# Reshaping a minibinder against NusB

The target is Mycoplasma NusB, a transcription antitermination protein.

Target sequence: METSSSAIWKRRVSVVQVIYSELITDQDFSKIDLSDQRDNWIDFENKIFDNYLNNKHKYISLVESYLKSNWSLERLNTLCASILLEAISEFYVFKTPVKVLITESVKTAKNYCDENEYRIVNRVLEDFLKNEAVNT

Starting 78-residue binder: DEAYLNLIVLITIYIFENYGDSEEFKEARRGKSGISELVSILKNMSDEQLEELIKEVGEDNGVDEEDVREVVKELLSQ

This is the structural model for those sequences.
């Protein structure tokens, strides 16, 4: 099965959707049966989401460290936060190339978020990946 | 409880898939966070859109349509 960039993008969006649902409900999805929501998921989505669940608070703190000092994750649009958390988790699971990760995550933000918000997604990911490429 | 949470998740995914990229739903979410985003979106939906949501979430996920309707009603009361 060949996976096109559009097909992979849609799989990332599917993970973003479930992260978004967790954030808006403020619940612990590691304890919830999500088999209906994950029915069409393959190894790609499952590993990204499971890694996110295992590292949620660490990744939230990481995102917050790249926001302005007067911003917390709660002030960022929840969907933008979800896009950032998916991207960070994907990077650690698969080492997706920096250019691909930024391009695909900004595409998601452009589709679902306002202009100010997708610029924030772009900036945070650029800074995160620049720092992590140096430190890894 | 878990059943209530699961229905909220299913409603949220439906909205994202069907309305997430529309300017109307971006506007409904502006300035809101958490569950308030979902509530605002639902309050901007027509009665016809809400009935379609209730029907499709029930059918697509094999859950009782009346359980979905109850969750929607409670969210709209926020």
């Amino acid at each position: 099965m060949e996976t096109s960039s559009s097909a992979i993008w849609k799989r990332r969006v599917s993970v973003v959707q479930v992260i978004y649902s967790e954030l808006i409900t403020d619940q612990d999805f590691s304890k919830i049966d999500l088999s209906d929501q994950r029915d069409n998921w393959i190894d790609f989505e499952n590993k990204i989401f499971d890694n996110y669940l295992n590292n949620k608070h660490k990744y939230i703190s990481l995102v917050e460290s790249y926001l302005k000092s007067n911003w917390s994750l709660e002030r960022l649009n929840t969907l933008c936060a979800s896009i950032l958390l998916e991207a960070i988790s994907e990077f650690y699971v698969f080492k997706t190339p920096v250019k691909v990760l930024i391009t695909e995550s900004v595409k998601t933000a452009k589709n679902y978020c306002d202009e100010n918000e997708y610029r924030i997604v772009n900036r945070v990911l650029e800074d995160f990946l620049k720092n992590e490429a140096v430190n890894t | 409880d878990e059943a209530y949470l699961n229905l909220i998740v299913l409603i949220t995914i439906y909205i994202f898939e069907n309305y997430g990229d529309s300017e109307e739903f971006k506007e409904a979410r502006r300035g809101k966070s958490g569950i308030s985003e979902l509530v605002s979106i639902l309050k901007n939906m027509s009665d016809e859109q809400l009935e379609e949501l209730i029907k499709e979430v029930g059918e697509d996920n094999g859950v009782d349509e009346e359980d979905v309707r109850e969750v929607v009603k409670e969210l709209l009361s926020q």

The site on NusB is largely helical. Y20, I24 and L79 offer hydrophobic surface, flanked by F29, I32, D33 and Q37 on one side and N111, Y112 and D114 on the other.

Every structure and outcome here is computed, with no measurement behind it. Each round modifies the best design so far, the incumbent.

## Round 1: N6S+V9I+G34Y

Could N6S+V9I+G34Y cost the binder some of its grip?

Prediction: Yes, the grip loosens sharply.

On the binder's first helix, N6 grazes the target and V9 packs against target S21, F29 and Q37. Loop residue G34 hydrogen-bonds through its backbone to target T78. The variant has no reliable pose, leaving the cause open.

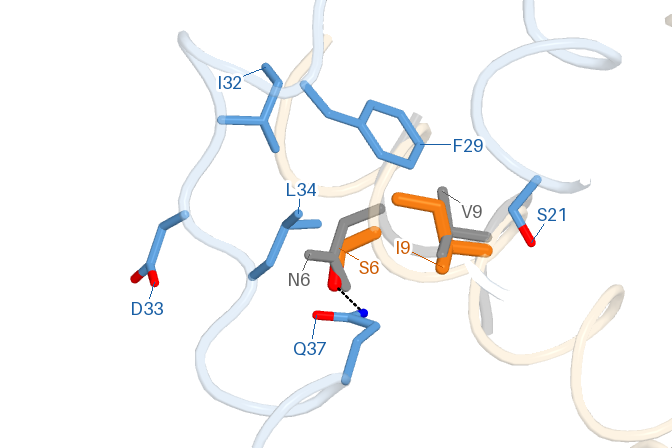
V9I and N6S, with old side chains gray, new ones orange, and target residues including F29, D33 and Q37 blue. In every panel, a dashed line is a polar contact in that particular model; the text follows the consensus of the predictions, so the two can differ.

## Round 2: F16Y+D21N

Gain, loss or no change from F16Y+D21N?

Prediction: Loss.

Tyrosine at binder position 16 adds a hydrogen bond to target Y20 but gives up V13 and Q17, while loop position 21 slackens against target Y112. The new bond apparently cannot repay the lost packing.

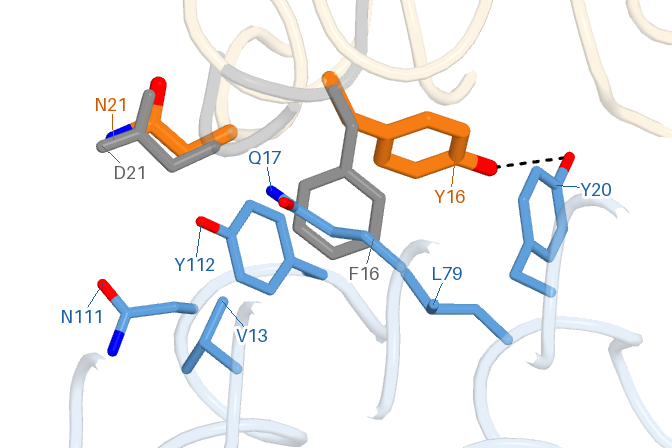
F16Y and D21N beside target Q17, Y20 and Y112.

## Round 3: V9E+G20M+E37H

What happens to binding with V9E+G20M+E37H?

Prediction: Binding drops steeply.

No dependable pose emerges. Placing a charge beside target F29 may hurt, as may removing the third-helix glutamate that hydrogen-bonds to target Y20 and T78.

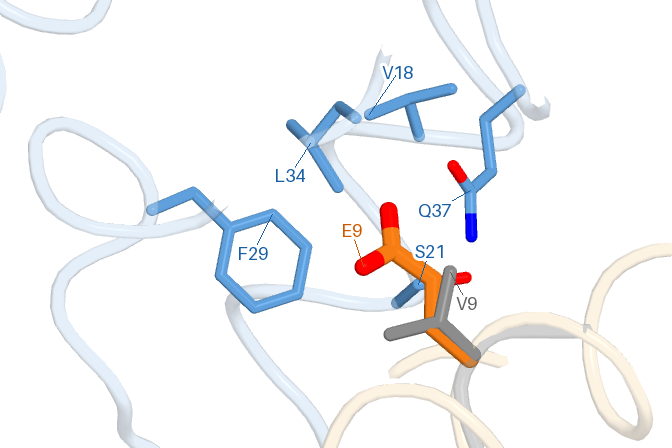
V9E, overlaid on the incumbent's pose, near target S21, F29 and L34.

## Round 4: V9H+T12Q+R29H

Is V9H+T12Q+R29H worth pursuing?

Prediction: No, it binds far worse.

Binder T12 rests on target Y20 and I24, and binder R29 hydrogen-bonds to the target's Y112 backbone. The variant cannot be placed reliably; larger polar side chains may fit the first helix's contact face poorly.

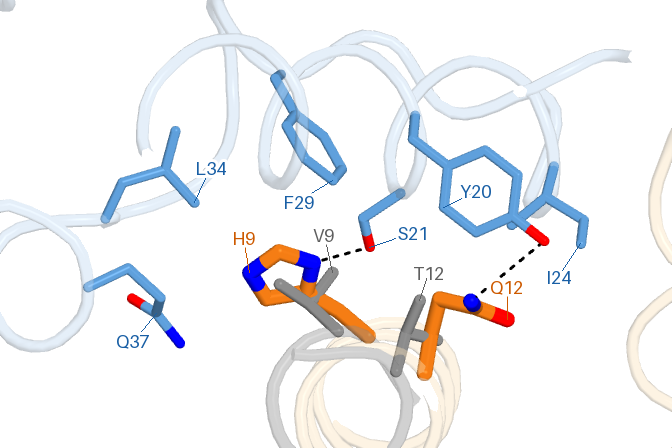
V9H and T12Q near target Y20, I24 and F29.

## Round 5: V9F+S33D

How would a version differing only by V9F+S33D compare?

Prediction: Lower affinity than the incumbent.

Phenylalanine reaches target L34, and the loop aspartate forms a salt bridge with target R75. However, binder E2 loses target I32 and D33, and binder L5 loses T25, suggesting that the ring displaces the start of the helix.

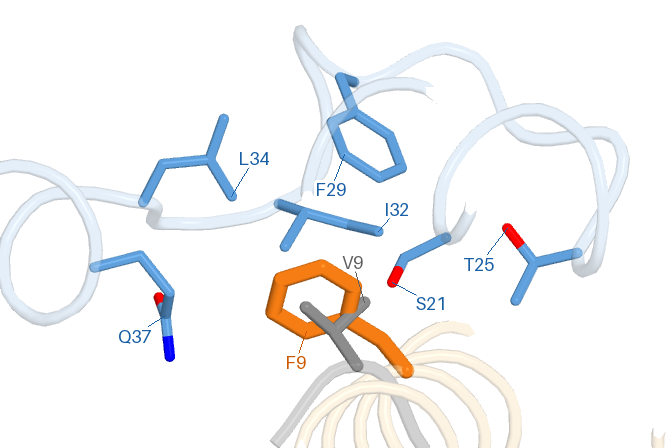
V9F among target S21, F29, L34 and Q37.

## Round 6: E2Y+N6Y+F16V

Tighter, looser or the same with E2Y+N6Y+F16V?

Prediction: Looser.

Binder position 2 loses its hydrogen bond to the target's D33 backbone, and Y6 only skims the surface. Valine at 16 picks up target Y20 but loses V13 and L79, plausibly for lack of reach.

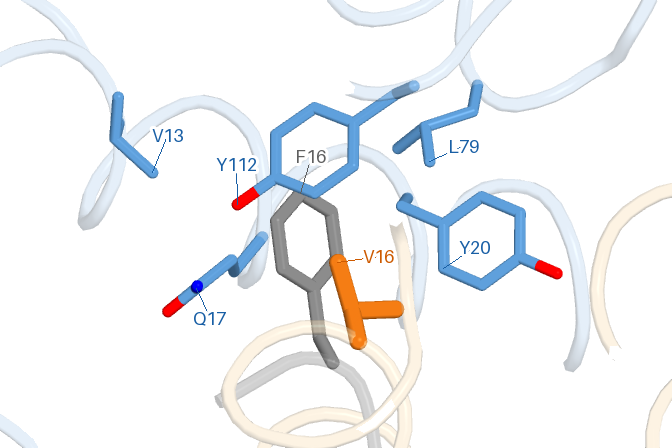
F16V with target V13, Y20, L79 and Y112.

## Round 7: I13L+F16Y

Could I13L+F16Y weaken the binder's hold?

Prediction: Yes, severely.

Binder I13 only brushes target Q17, and no trustworthy pose shows what leucine does instead. F16Y has now featured in two losses, hinting that its hydroxyl is unwelcome, though neither round isolates it.

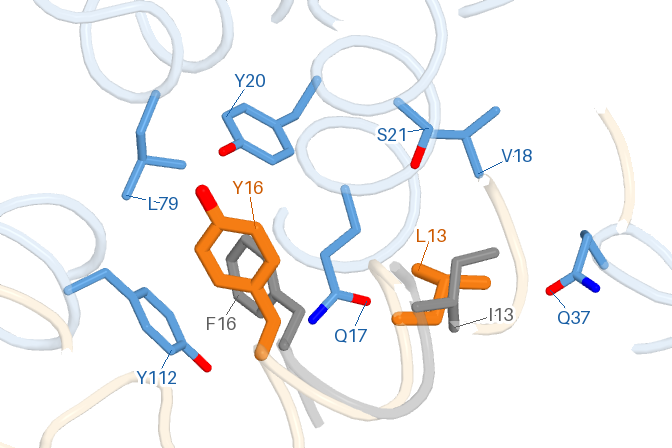
F16Y and I13L near target Q17, Y20 and Y112.

## Round 8: T12Y+D21F+S33K

Does T12Y+D21F+S33K bring gain, loss or no change?

Prediction: A large loss.

All three side chains grow, one in the first helix and two in loops. Tyrosine might crowd target Y20 and I24, but without a credible pose that remains a guess.

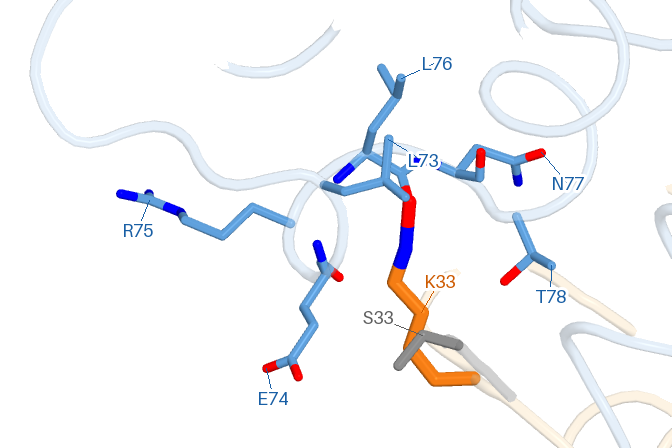
S33K near target E74, R75 and T78.

## Round 9: I8V+G20N+E37Q

What does introducing I8V+G20N+E37Q do to binding?

Prediction: Binding decreases.

The loop asparagine gains a hydrogen bond to target Y112, and glutamine keeps bonds to target Y20 and T78. Thinner packing may outweigh this: position 37 no longer rests on Y20, the shorter V8 scarcely reaches target T25, and binder F16 loses target V13.

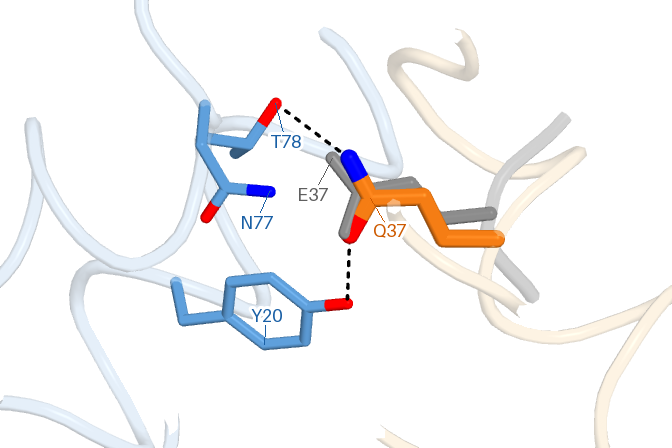
E37Q beside target Y20, N77 and T78.

## Round 10: N6Q+V9I+D60N

Is N6Q+V9I+D60N worth pursuing?

Prediction: Yes, it binds better.

Glutamine, one carbon longer than asparagine, hydrogen-bonds to the target's D33 backbone, a plausible source of the gain. Isoleucine keeps target F29 and Q37 but drops S21, and binder F16 adds target Y20. N60, in the fourth helix, makes no lasting contact. All three substitutions carry forward.

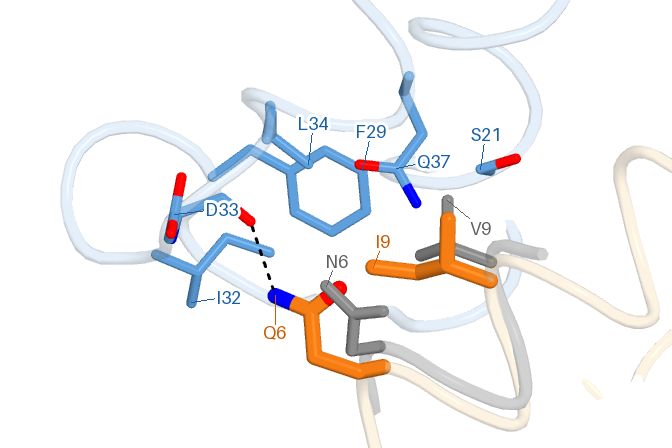
V9I and N6Q with target F29, D33 and Q37.

## Round 11: T12I+I13L

How would the new incumbent fare with just T12I+I13L added?

Prediction: Higher affinity.

Replacing threonine with hydrophobic isoleucine adds target I24 to its contacts with Y20 and S21. Leucine keeps target Q37 and adds Q17. Fuller packing along the first helix seems to outweigh binder R29 losing target N77 and L79. Both substitutions stay, including I13L, which fared badly alongside F16Y in an earlier background.

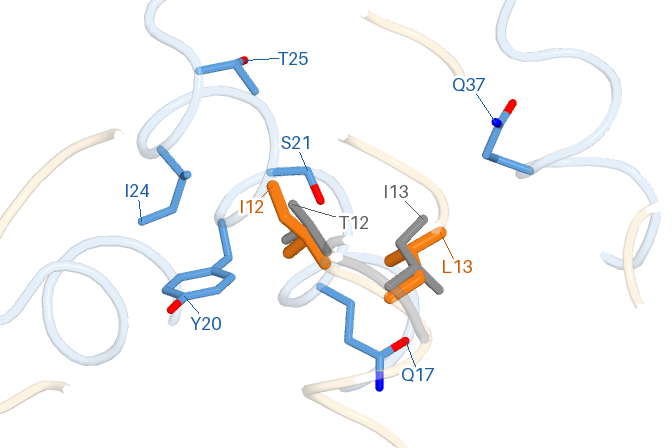
T12I and I13L against target Q17, Y20, I24 and Q37.

## Round 12: Q6E+G34H+E37P

What is the verdict on Q6E+G34H+E37P: tighter, looser or the same?

Prediction: Much looser.

Glutamate at 6 puts a negative charge beside target D33, while proline at 37 removes the hydrogen bonds to target Y20 and T78. Either could be costly. The loop histidine merely grazes target I24.

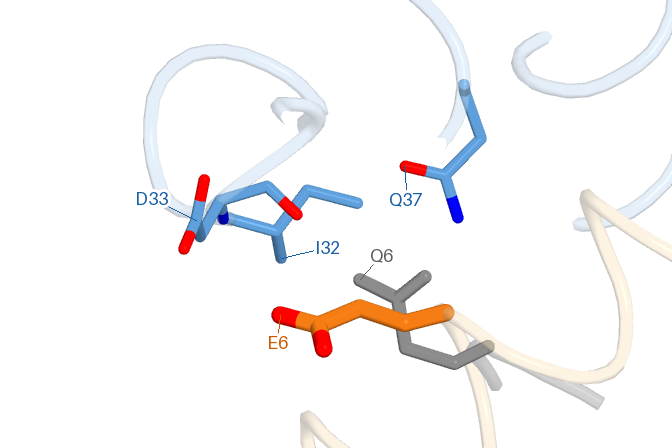
Q6E beside target I32, D33 and Q37.

## Round 13: L5K+Q6L

Could L5K+Q6L cost the binder some grip?

Prediction: Yes, a great deal.

Lysine hydrogen-bonds to target Q27 but abandons T25 and I32. Leucine at 6 cannot replace glutamine's bonds to target D33 and Q37. This helical turn appears to prefer its hydrophobic residue at 5 and its polar one at 6.

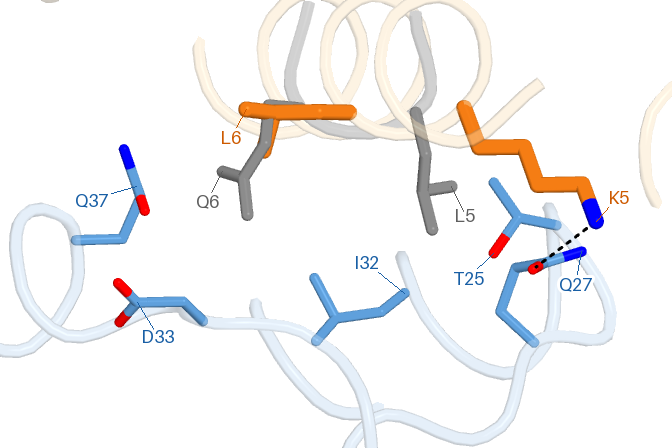
L5K and Q6L near target T25, Q27, I32 and D33.

## Round 14: E2G+R29G+E37S

Gain, loss or no change from E2G+R29G+E37S?

Prediction: A heavy loss.

Side chains shrink on three binder helices, probably leaving too little reach. Position 2 loses target I32 and D33, position 29 its bond to the target's Y112 backbone, and position 37 its bonds to target Y20 and T78.

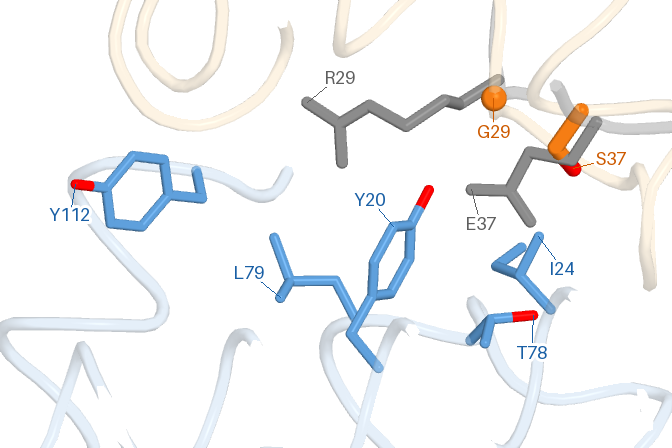
E37S and R29G with target Y20, T78 and Y112.

## Round 15: D1S+D21M+R30K

What happens to binding with D1S+D21M+R30K?

Prediction: Binding increases.

Where aspartate touches target Y112, the longer methionine covers N111 too, which may explain the gain. Lysine preserves the salt bridge to target D114, S1 makes no persistent contact, and binder R29 regains target L79. All three substitutions join the incumbent.

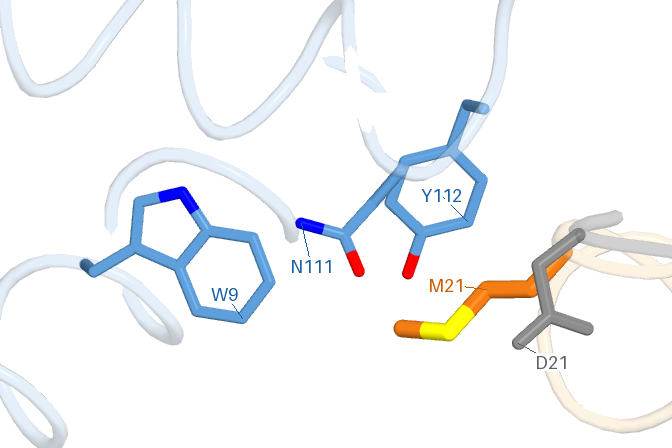
D21M beside target W9, N111 and Y112.

## Round 16: L5Q+E37D

Is L5Q+E37D worth pursuing?

Prediction: No, it binds worse.

Glutamine at 5 loses target T25 and I32. Aspartate keeps the charge and the bond to target Y20 but seems too short to reach T78 as well. Binder I35 also loses its backbone bond to target I24, and contacts gained elsewhere do not compensate.

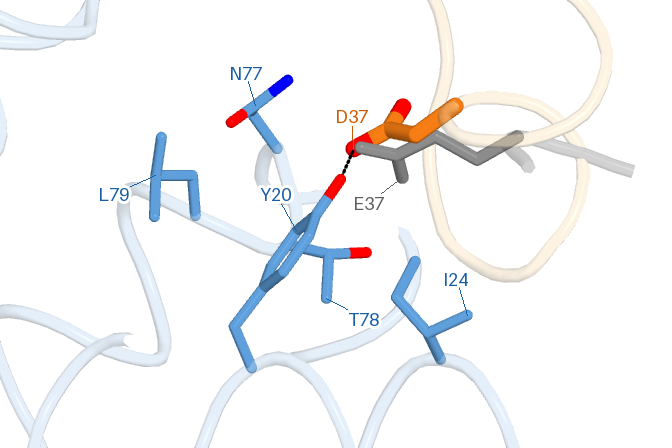
E37D with target Y20, I24 and T78.

## Round 17: K32E+S77A

How would a version differing only by K32E+S77A compare?

Prediction: Roughly unchanged affinity.

Binder loop position 32 just brushes target T78 with either charge, and position 77, in the fifth helix, makes no steady contact. The incumbent stays.

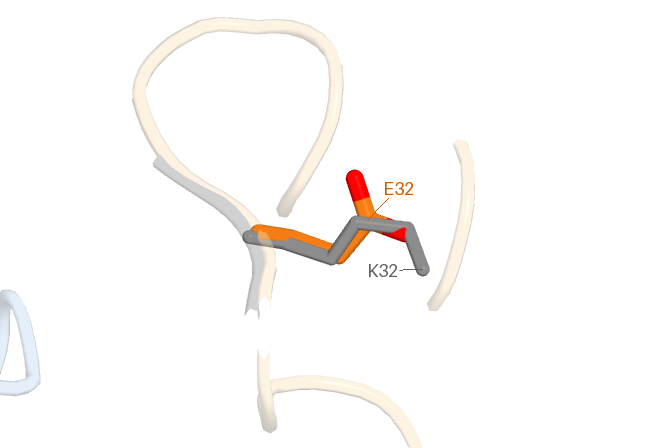
K32E, with no target residue close enough to draw.

## Round 18: E17T+E70K

Tighter, looser or the same with E17T+E70K?

Prediction: About the same.

Binder position 17 skims target Q17 before and after, and position 70 has no stable contact, so little seems to be at stake. Neither substitution is kept.

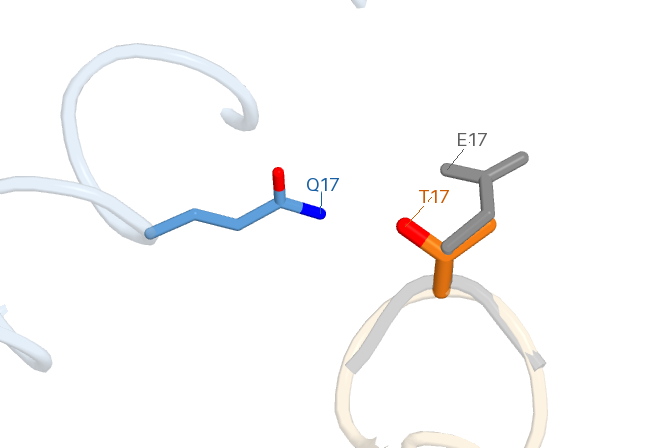
E17T near target Q17.

## Round 19: I9H+K26Y

Could I9H+K26Y loosen the grip?

Prediction: Yes, greatly.

Histidine gains a hydrogen bond to target S21, but both it and binder L13 lose target Q37. Tyrosine, on the second helix, trades target Y112 and C113 for a bond to D114, possibly displacing binder K30, whose salt bridge disappears.

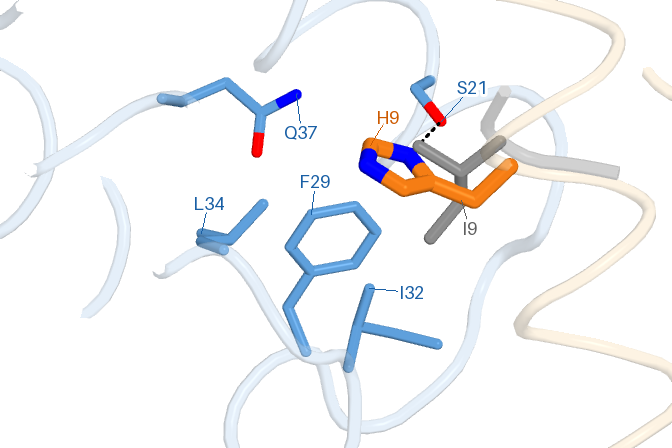
I9H among target S21, F29, L34 and Q37.

## The resulting design

The best design comes from round 15 and carries D1S+N6Q+V9I+T12I+I13L+D21M+R30K+D60N. It is predicted to bind far better than the start, with a confidently modelled interface.

Final sequence: SEAYLQLIILIILYIFENYGMSEEFKEARKGKSGISELVSILKNMSDEQLEELIKEVGENNGVDEEDVREVVKELLSQ

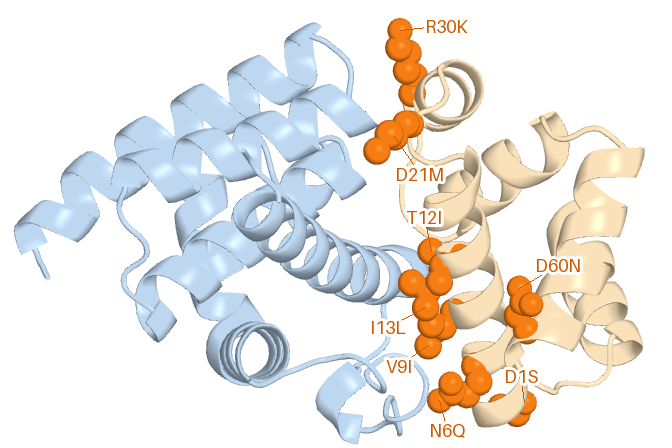
The final complex, with the target pale blue, the binder pale orange and side chains that differ from the start as orange spheres.

## What NusB wants from a binder

Substitutions always come in groups here, so preferences at single positions are inferences. The predictions favor a hydrophobic face on the binder's first helix: L5 against target T25 and I32, I9 against F29, I12 against Y20 and I24, L13 against Q17 and Q37, and F16 against Y20, L79 and Y112. Binder M21 and K26 extend the packing around target Y112.

Around that face, they favor polar side chains long enough to reach their partners: binder Q6 to the target's D33 backbone and Q37, R29 to N77 and the Y112 backbone, K30 to D114, and E37 to both Y20 and T78. Binder I35 adds a backbone bond to target I24.

They disfavor designs with polar residues at binder position 5, rings or a negative charge at 9, glutamine or tyrosine at 12, tyrosine or valine at 16, glutamate or leucine at 6, or any tested replacement for E37. In these models, an extra hydrogen bond rarely pays for lost packing.